Side-chain choices in a minibinder against acetoacetyl-CoA synthetase

The surface covered by this binder, on acetoacetyl-CoA synthetase from Araneoidea, spanned helices, strands and loops and mixed charged side chains with hydrophobic ones. A two-helix minibinder of 66 residues lay across it. All structures were computed, and each verdict on binding was a prediction from a modeled interface, not a measurement.

Target sequence: MNGWIFAVDQLPEVRDCLCVSQYNKDLDERAVLFVKIREGHSFSIQLLNKIRETIAKELTIEHIPDVILETKDIPYNMNGKKMEIIVKKIINKIPHTTEAVINLESLDYYYNVPELQLPF

Starting binder: SEEYIRKRRELRRELKRRQKELDPEVARAVKGKLSLEEGKILFYALAIVTNAITVAIMKRFDEAMQ

Predicted starting complex, target first:
Amino acid sequence: MNGWIFAVDQLPEVRDCLCVSQYNKDLDERAVLFVKIREGHSFSIQLLNKIRETIAKELTIEHIPDVILETKDIPYNMNGKKMEIIVKKIINKIPHTTEAVINLESLDYYYNVPELQLPF
Amino acid sequence: SEEYIRKRRELRRELKRRQKELDPEVARAVKGKLSLEEGKILFYALAIVTNAITVAIMKRFDEAMQ
Repeated sequence: MNGWIFAVDQLPEVRDCLCVSQYNKDLDERAVLFVKIREGHSFSIQLLNKIRETIAKELTIEHIPDVILETKDIPYNMNGKKMEIIVKKIINKIPHTTEAVINLESLDYYYNVPELQLPF
Repeated sequence: SEEYIRKRRELRRELKRRQKELDPEVARAVKGKLSLEEGKILFYALAIVTNAITVAIMKRFDEAMQ
């Protein structure tokens, strides 16, 4: 799961990214990649396909995340570590704490994401 | 049963693979023909439809294995 994050982070349009799993009622898993775009760029179809192609070429087509979404910000702790577990809990509607998150407002982008509310 | 779990996982993996192959084909077919907003709408709608098809197929598979 994490090998392709390095390839995506090297894209000039990408500021940072975060990949977490979402589960349905049957405990089926899908991979959700959140991408923070650098200023001066937009999250277009062309960029989306560039991300997919990069992952497929560097790894395999099966490594392409099932859902790829733009995010305005990614939560970090004071050491600059991405708070993947908190985001995963939020999109799976599991209770979480926020004490370690230095940029608390970033969490708002992960509650009730429309693309993640539909059955899969 | 272990056979049920293996077959279910295999079917779901195949459906995901087919979706991942379809997305770039659609993108190539419409390259330069849609505005930025039209393209976003198209791929959002495509995702909804392919998810619904997968859900329906998985339900039919689960029913048949009962």

The binder's first helix made mostly charged contacts, including salt bridges to target Asp26, Asp28 and Asp66. Its second helix rested against target Ile45 and the stretch from Glu115 to Phe120. Each variant was made from, and compared with, the working design, meaning the best sequence up to that point.

1. F43S greatly reduced predicted binding. Binder Phe43, in the second helix, had rested against target Ile45, and with serine the model found no reliable pose. A small polar side chain probably could not replace the ring's hydrophobic contact, and the starting sequence remained the working design.

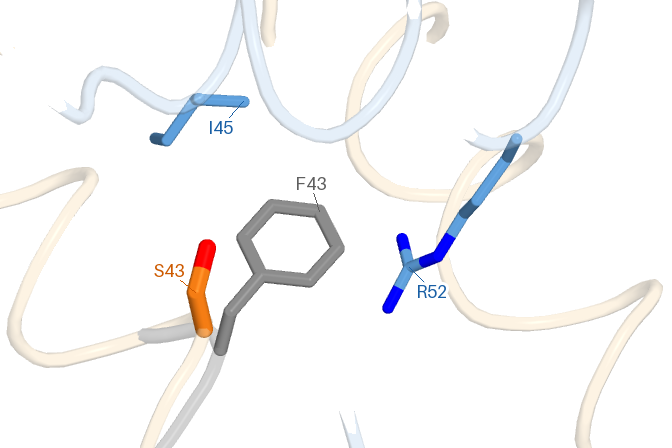
F43S overlaid on the earlier pose near target Ile45 and Arg52, with the old side chain gray, the new one orange and target residues blue. Throughout, dashed lines are the polar contacts of just the one model drawn; the discussion ignores those that don't recur across predictions.

2. F43A was computed to be strongly unfavorable. The binder again lacked a dependable placement without the ring that met target Ile45. Since alanine is nonpolar, the two variants together suggested that lost bulk mattered more than serine's hydroxyl.

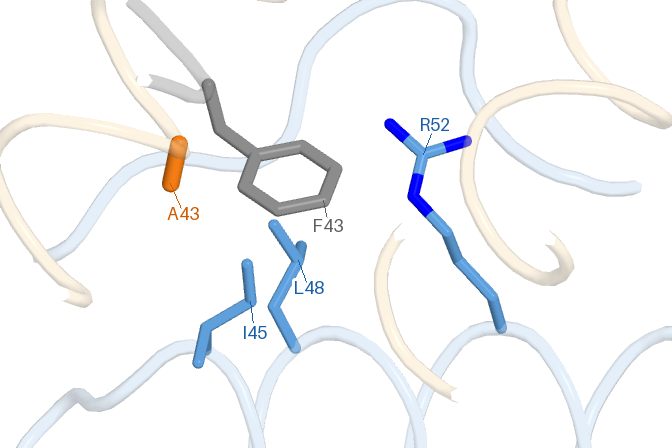
F43A with target Ile45, Leu48 and Arg52.

3. N51E brought a large predicted loss. Binder Asn51, in the second helix, had only grazed target Arg30, Pro119 and Phe120, and the variant could not be placed with confidence. Despite the nearby arginine, a longer, charged side chain may have fitted poorly beside the two nonpolar residues.

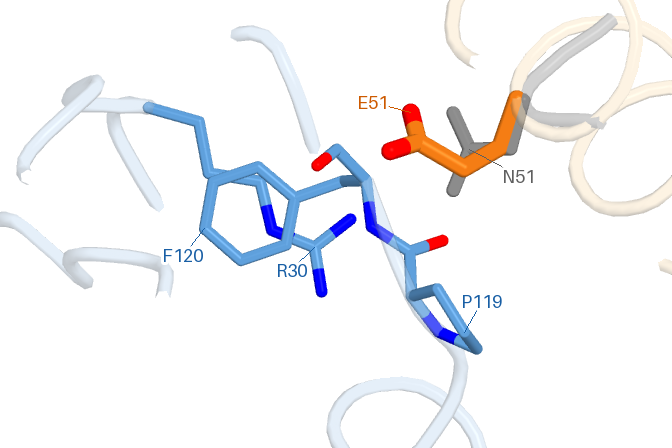
N51E overlaid on the earlier pose, with target Arg30, Pro119 and Phe120.

4. With K16G, predicted affinity fell sharply. Binder Lys16, in the first helix, had hydrogen-bonded to the backbone of target Glu29 and lain against target Asp66 in a salt bridge. No convincing pose emerged with glycine, which removes the side chain and also tends to destabilize helices. Either effect could have contributed.

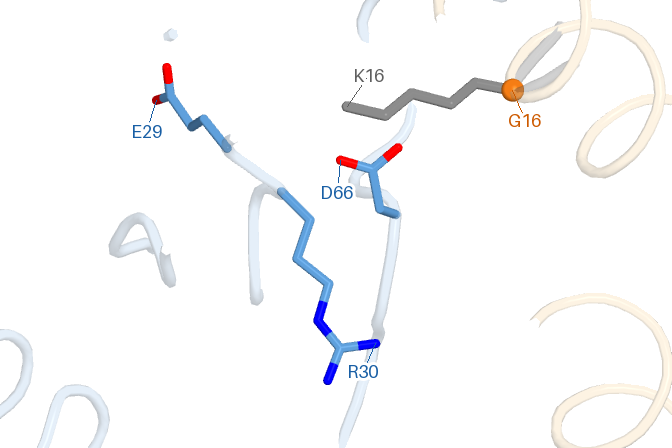
K16G overlaid on the earlier pose, with target Glu29, Arg30 and Asp66.

5. K40F underperformed badly in silico. Binder Lys40, in the second helix, had made only glancing contact with target Phe43, and the variant's placement was uncertain. A rigid ring may have been harder to accommodate than flexible lysine, although so light a contact did not explain the size of the loss.

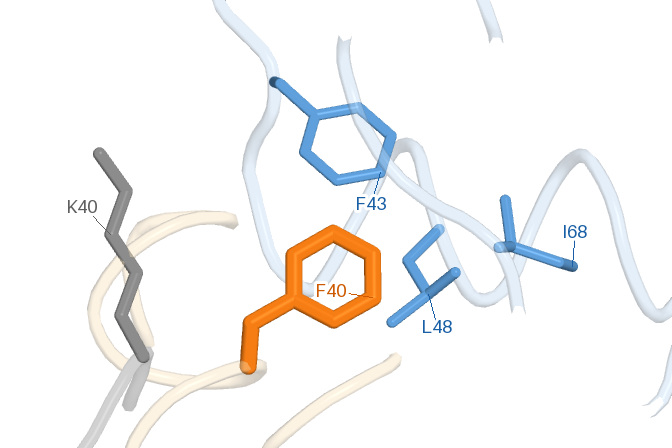
K40F overlaid on the earlier pose, with target Phe43, Leu48 and Ile68.

6. G39I reduced predicted binding. Binder Gly39, in the second helix, had just brushed target Ile45, and isoleucine left the complex without a trustworthy pose. There may have been too little room for a branched side chain, so the working design kept its glycine.

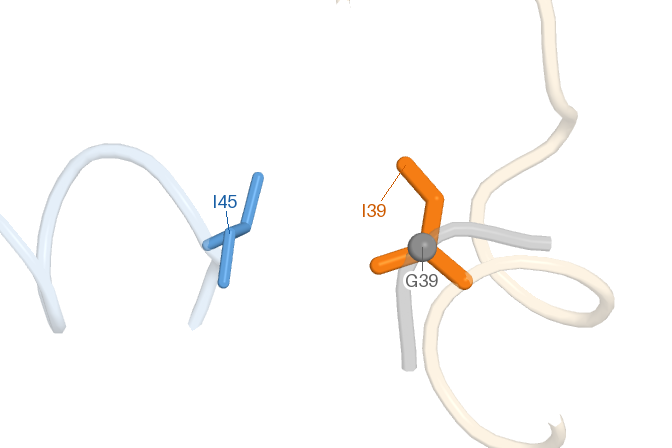
G39I beside target Ile45.

7. A47F improved predicted binding. Binder Ala47, in the second helix, had made no lasting contact, whereas phenylalanine reached target Val67, Glu115 and Leu118. The added nonpolar packing apparently outweighed a lost contact between binder Glu21 and target Ile61. A47F was carried forward in the working design.

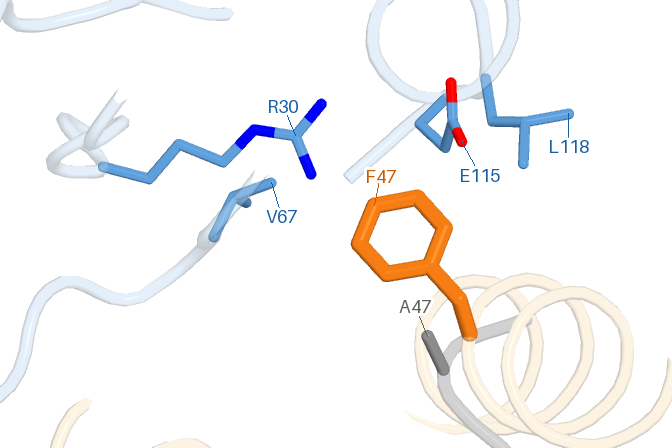
A47F with target Arg30, Val67, Glu115 and Leu118.

8. F43S, now made in the design carrying A47F, produced a large predicted loss. Binder Phe43 had still been covering target Ile45, and serine once more gave no reliable pose. The new ring one helical turn away evidently could not stand in for it.

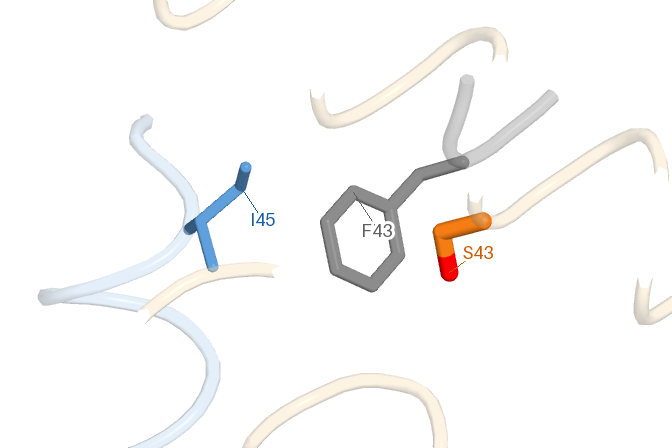
F43S overlaid on the earlier pose, beside target Ile45.

9. Predicted affinity fell steeply with V55E. Binder Val55, in the second helix, had nestled against target Pro119 and Phe120, and the model could not settle the glutamate variant on the target. Shielding a carboxylate from water against nonpolar rings is costly, which likely explained the result.

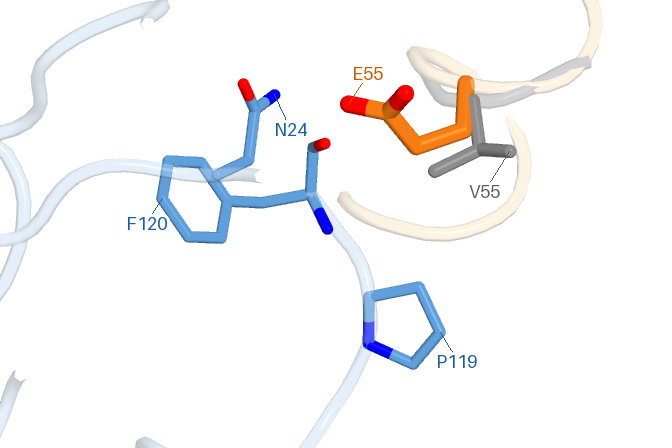
V55E overlaid on the earlier pose, with target Asn24, Pro119 and Phe120.

10. P24L gave a large predicted gain. Binder Pro24, in the first helix, had scarcely reached target Asn49, while leucine packed against target Arg52, Glu53, Ile61 and Ile64. Elsewhere, binder Arg17, Glu21 and Ala27 picked up contacts with target Glu62, Ile61 and Asn49, respectively. Leucine probably suited the isoleucines and the nonpolar stems of the charged residues, and removing proline may also have steadied the helix. P24L joined A47F in the working design.

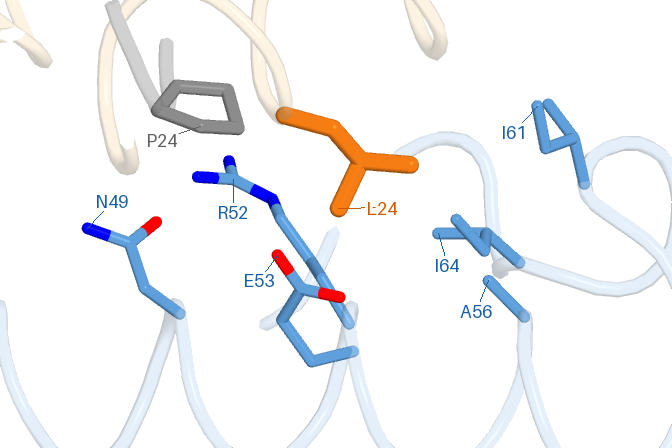
P24L with target Asn49, Arg52, Glu53, Ala56, Ile61 and Ile64.

11. R12D was computed to be highly unfavorable. Binder Arg12, in the first helix, had lain against target Asp28 and Phe120 and formed a salt bridge with the aspartate. The variant had no well-defined pose, plausibly because a short acid replaced attraction with repulsion and gave up the packing.

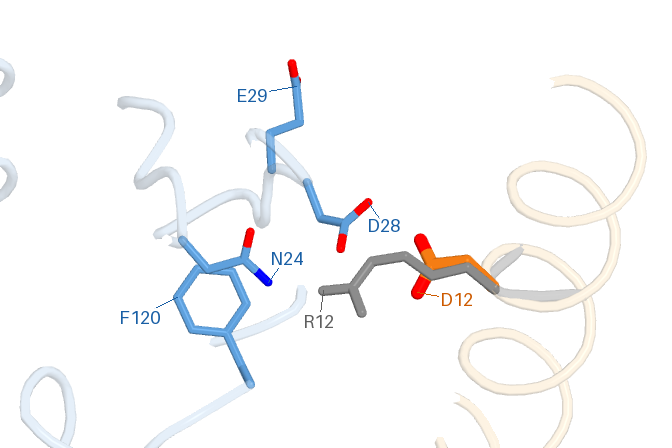
R12D overlaid on the earlier pose, with target Asn24, Asp28, Glu29 and Phe120.

12. K16R left predicted binding essentially unchanged. Arginine gave up the binder lysine's contacts with target Glu29 and Asp66 and sat near the like charge of target Arg30. These contacts did not explain the tolerance, but the contrast with K16G suggested that a long, helix-compatible basic residue mattered more than one particular salt bridge. Lysine was retained.

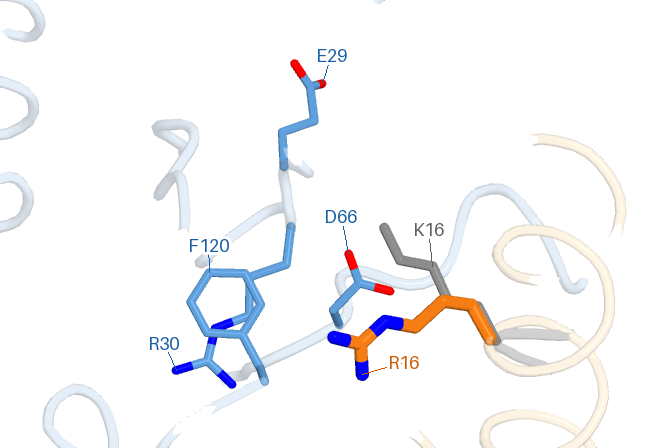
K16R with target Glu29, Arg30, Asp66 and Phe120.

13. R12E severely reduced predicted binding. Glutamate kept none of binder Arg12's contacts with target Asp28 and Phe120, and the pose shifted. Binder Arg8 lost its salt bridges to target Asp26 and Asp28, and binder Lys16 its hydrogen bond to target Glu29. New contacts from binder Ala27, Leu36 and Lys40 to target Asn49, Phe43 and Glu115, respectively, did not compensate. As with R12D, repulsion from the acidic patch was a likely cause.

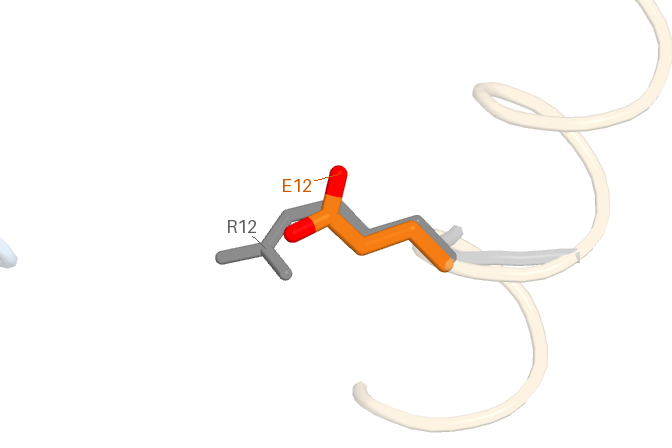
R12E with the old binder overlaid on the new pose and no target residue close enough to draw.

14. N51D underperformed the working design in silico. Binder Asn51 had lightly touched target Arg30, Leu118, Pro119 and Phe120, and aspartate formed a salt bridge with that arginine. However, binder Arg12 lost its bridge to target Asp28, and binder Lys16 and Phe47 lost packing against target Asp66 and Leu118, respectively. Taken with N51E, this suggested that an acid here cost the wider interface more than it returned locally.

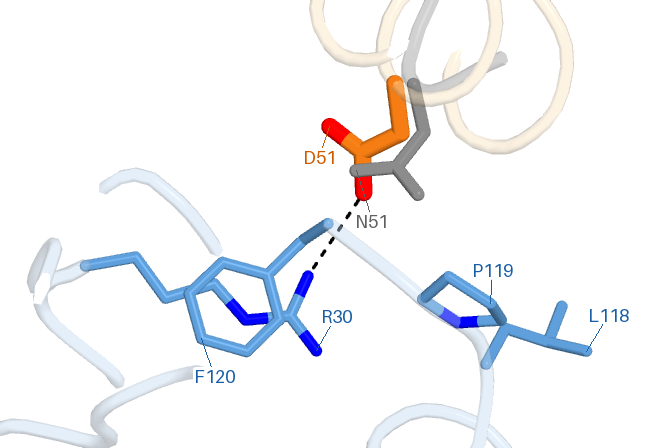
N51D with target Arg30, Leu118, Pro119 and Phe120.

15. Predicted affinity rose with L36D. Binder Leu36, in the second helix, had leaned on target Ser44. Aspartate kept that contact and added a hydrogen bond to the backbone of target Ile45, while binder Lys40 gained one to the backbone of target Phe43. A carboxylate probably suited this junction of loop and helix, where backbone amides often lack partners. L36D entered the working design.

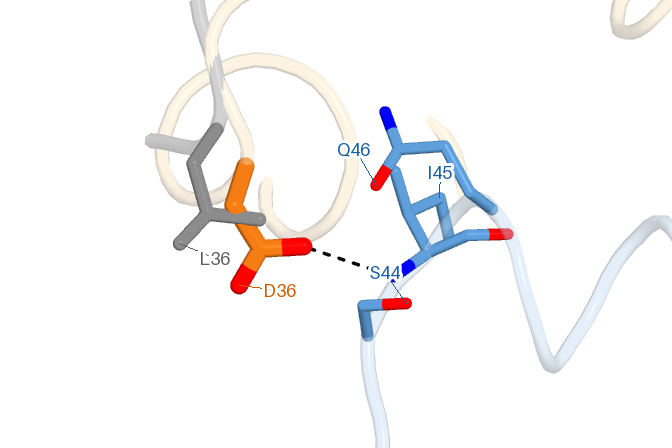
L36D with target Ser44, Ile45 and Gln46.

16. Y4R made no appreciable difference to predicted binding. Neither tyrosine nor arginine at this site in the binder's first helix held a steady contact with the target, which probably explained the indifference. Binder Lys40 gained packing against target Ser44, but the mutation was not carried forward.

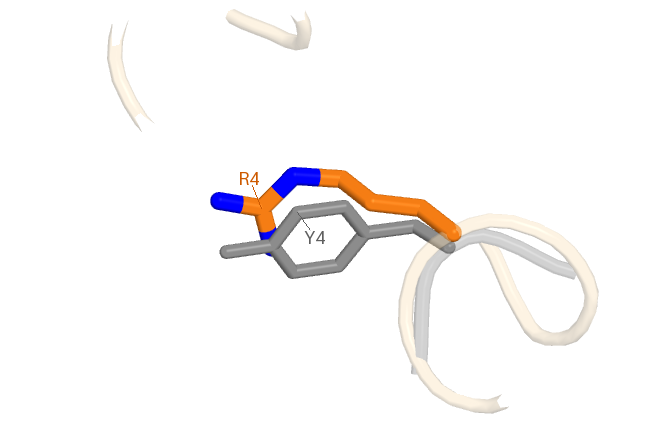
Y4R, with no target residue near enough to be shown.

The best design overall was A47F+P24L+L36D. It far outperformed the starting binder in silico, and its interface was modeled with confidence.

Final binder: SEEYIRKRRELRRELKRRQKELDLEVARAVKGKLSDEEGKILFYALFIVTNAITVAIMKRFDEAMQ

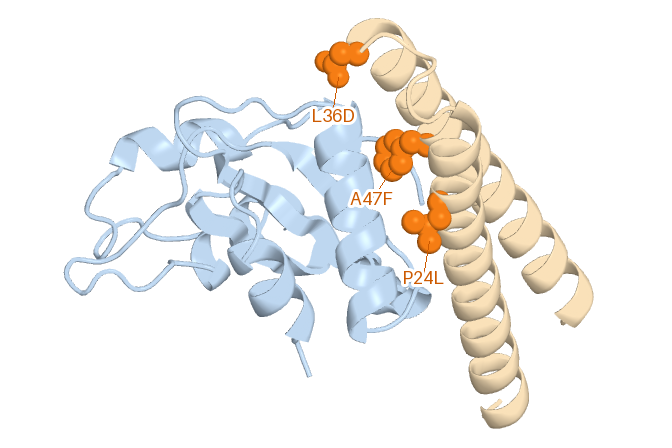
The final complex, with the target pale blue, the binder pale orange and the side chains of A47F+P24L+L36D as orange spheres.

Along the binder's first helix, the predictions favored basic side chains facing the target's acids, most clearly Arg12 opposite target Asp28, with either lysine or arginine at binder position 16. Binder Arg8, Arg17, Lys20, Asp23 and Arg28 also formed salt bridges in the final model, though none was varied. Nonpolar packing was favored from binder Leu24 against target Ile61 and Ile64, binder Phe43 against target Ile45, binder Phe47 against target Val67 and Leu118, and binder Val55 against target Pro119 and Phe120. At binder position 36, the preference was for aspartate, able to accept a hydrogen bond from the target backbone.

The predictions argued against acids at binder positions 12, 51 and 55, small residues at 43, glycine at 16, proline at 24, isoleucine at 39 and phenylalanine at 40.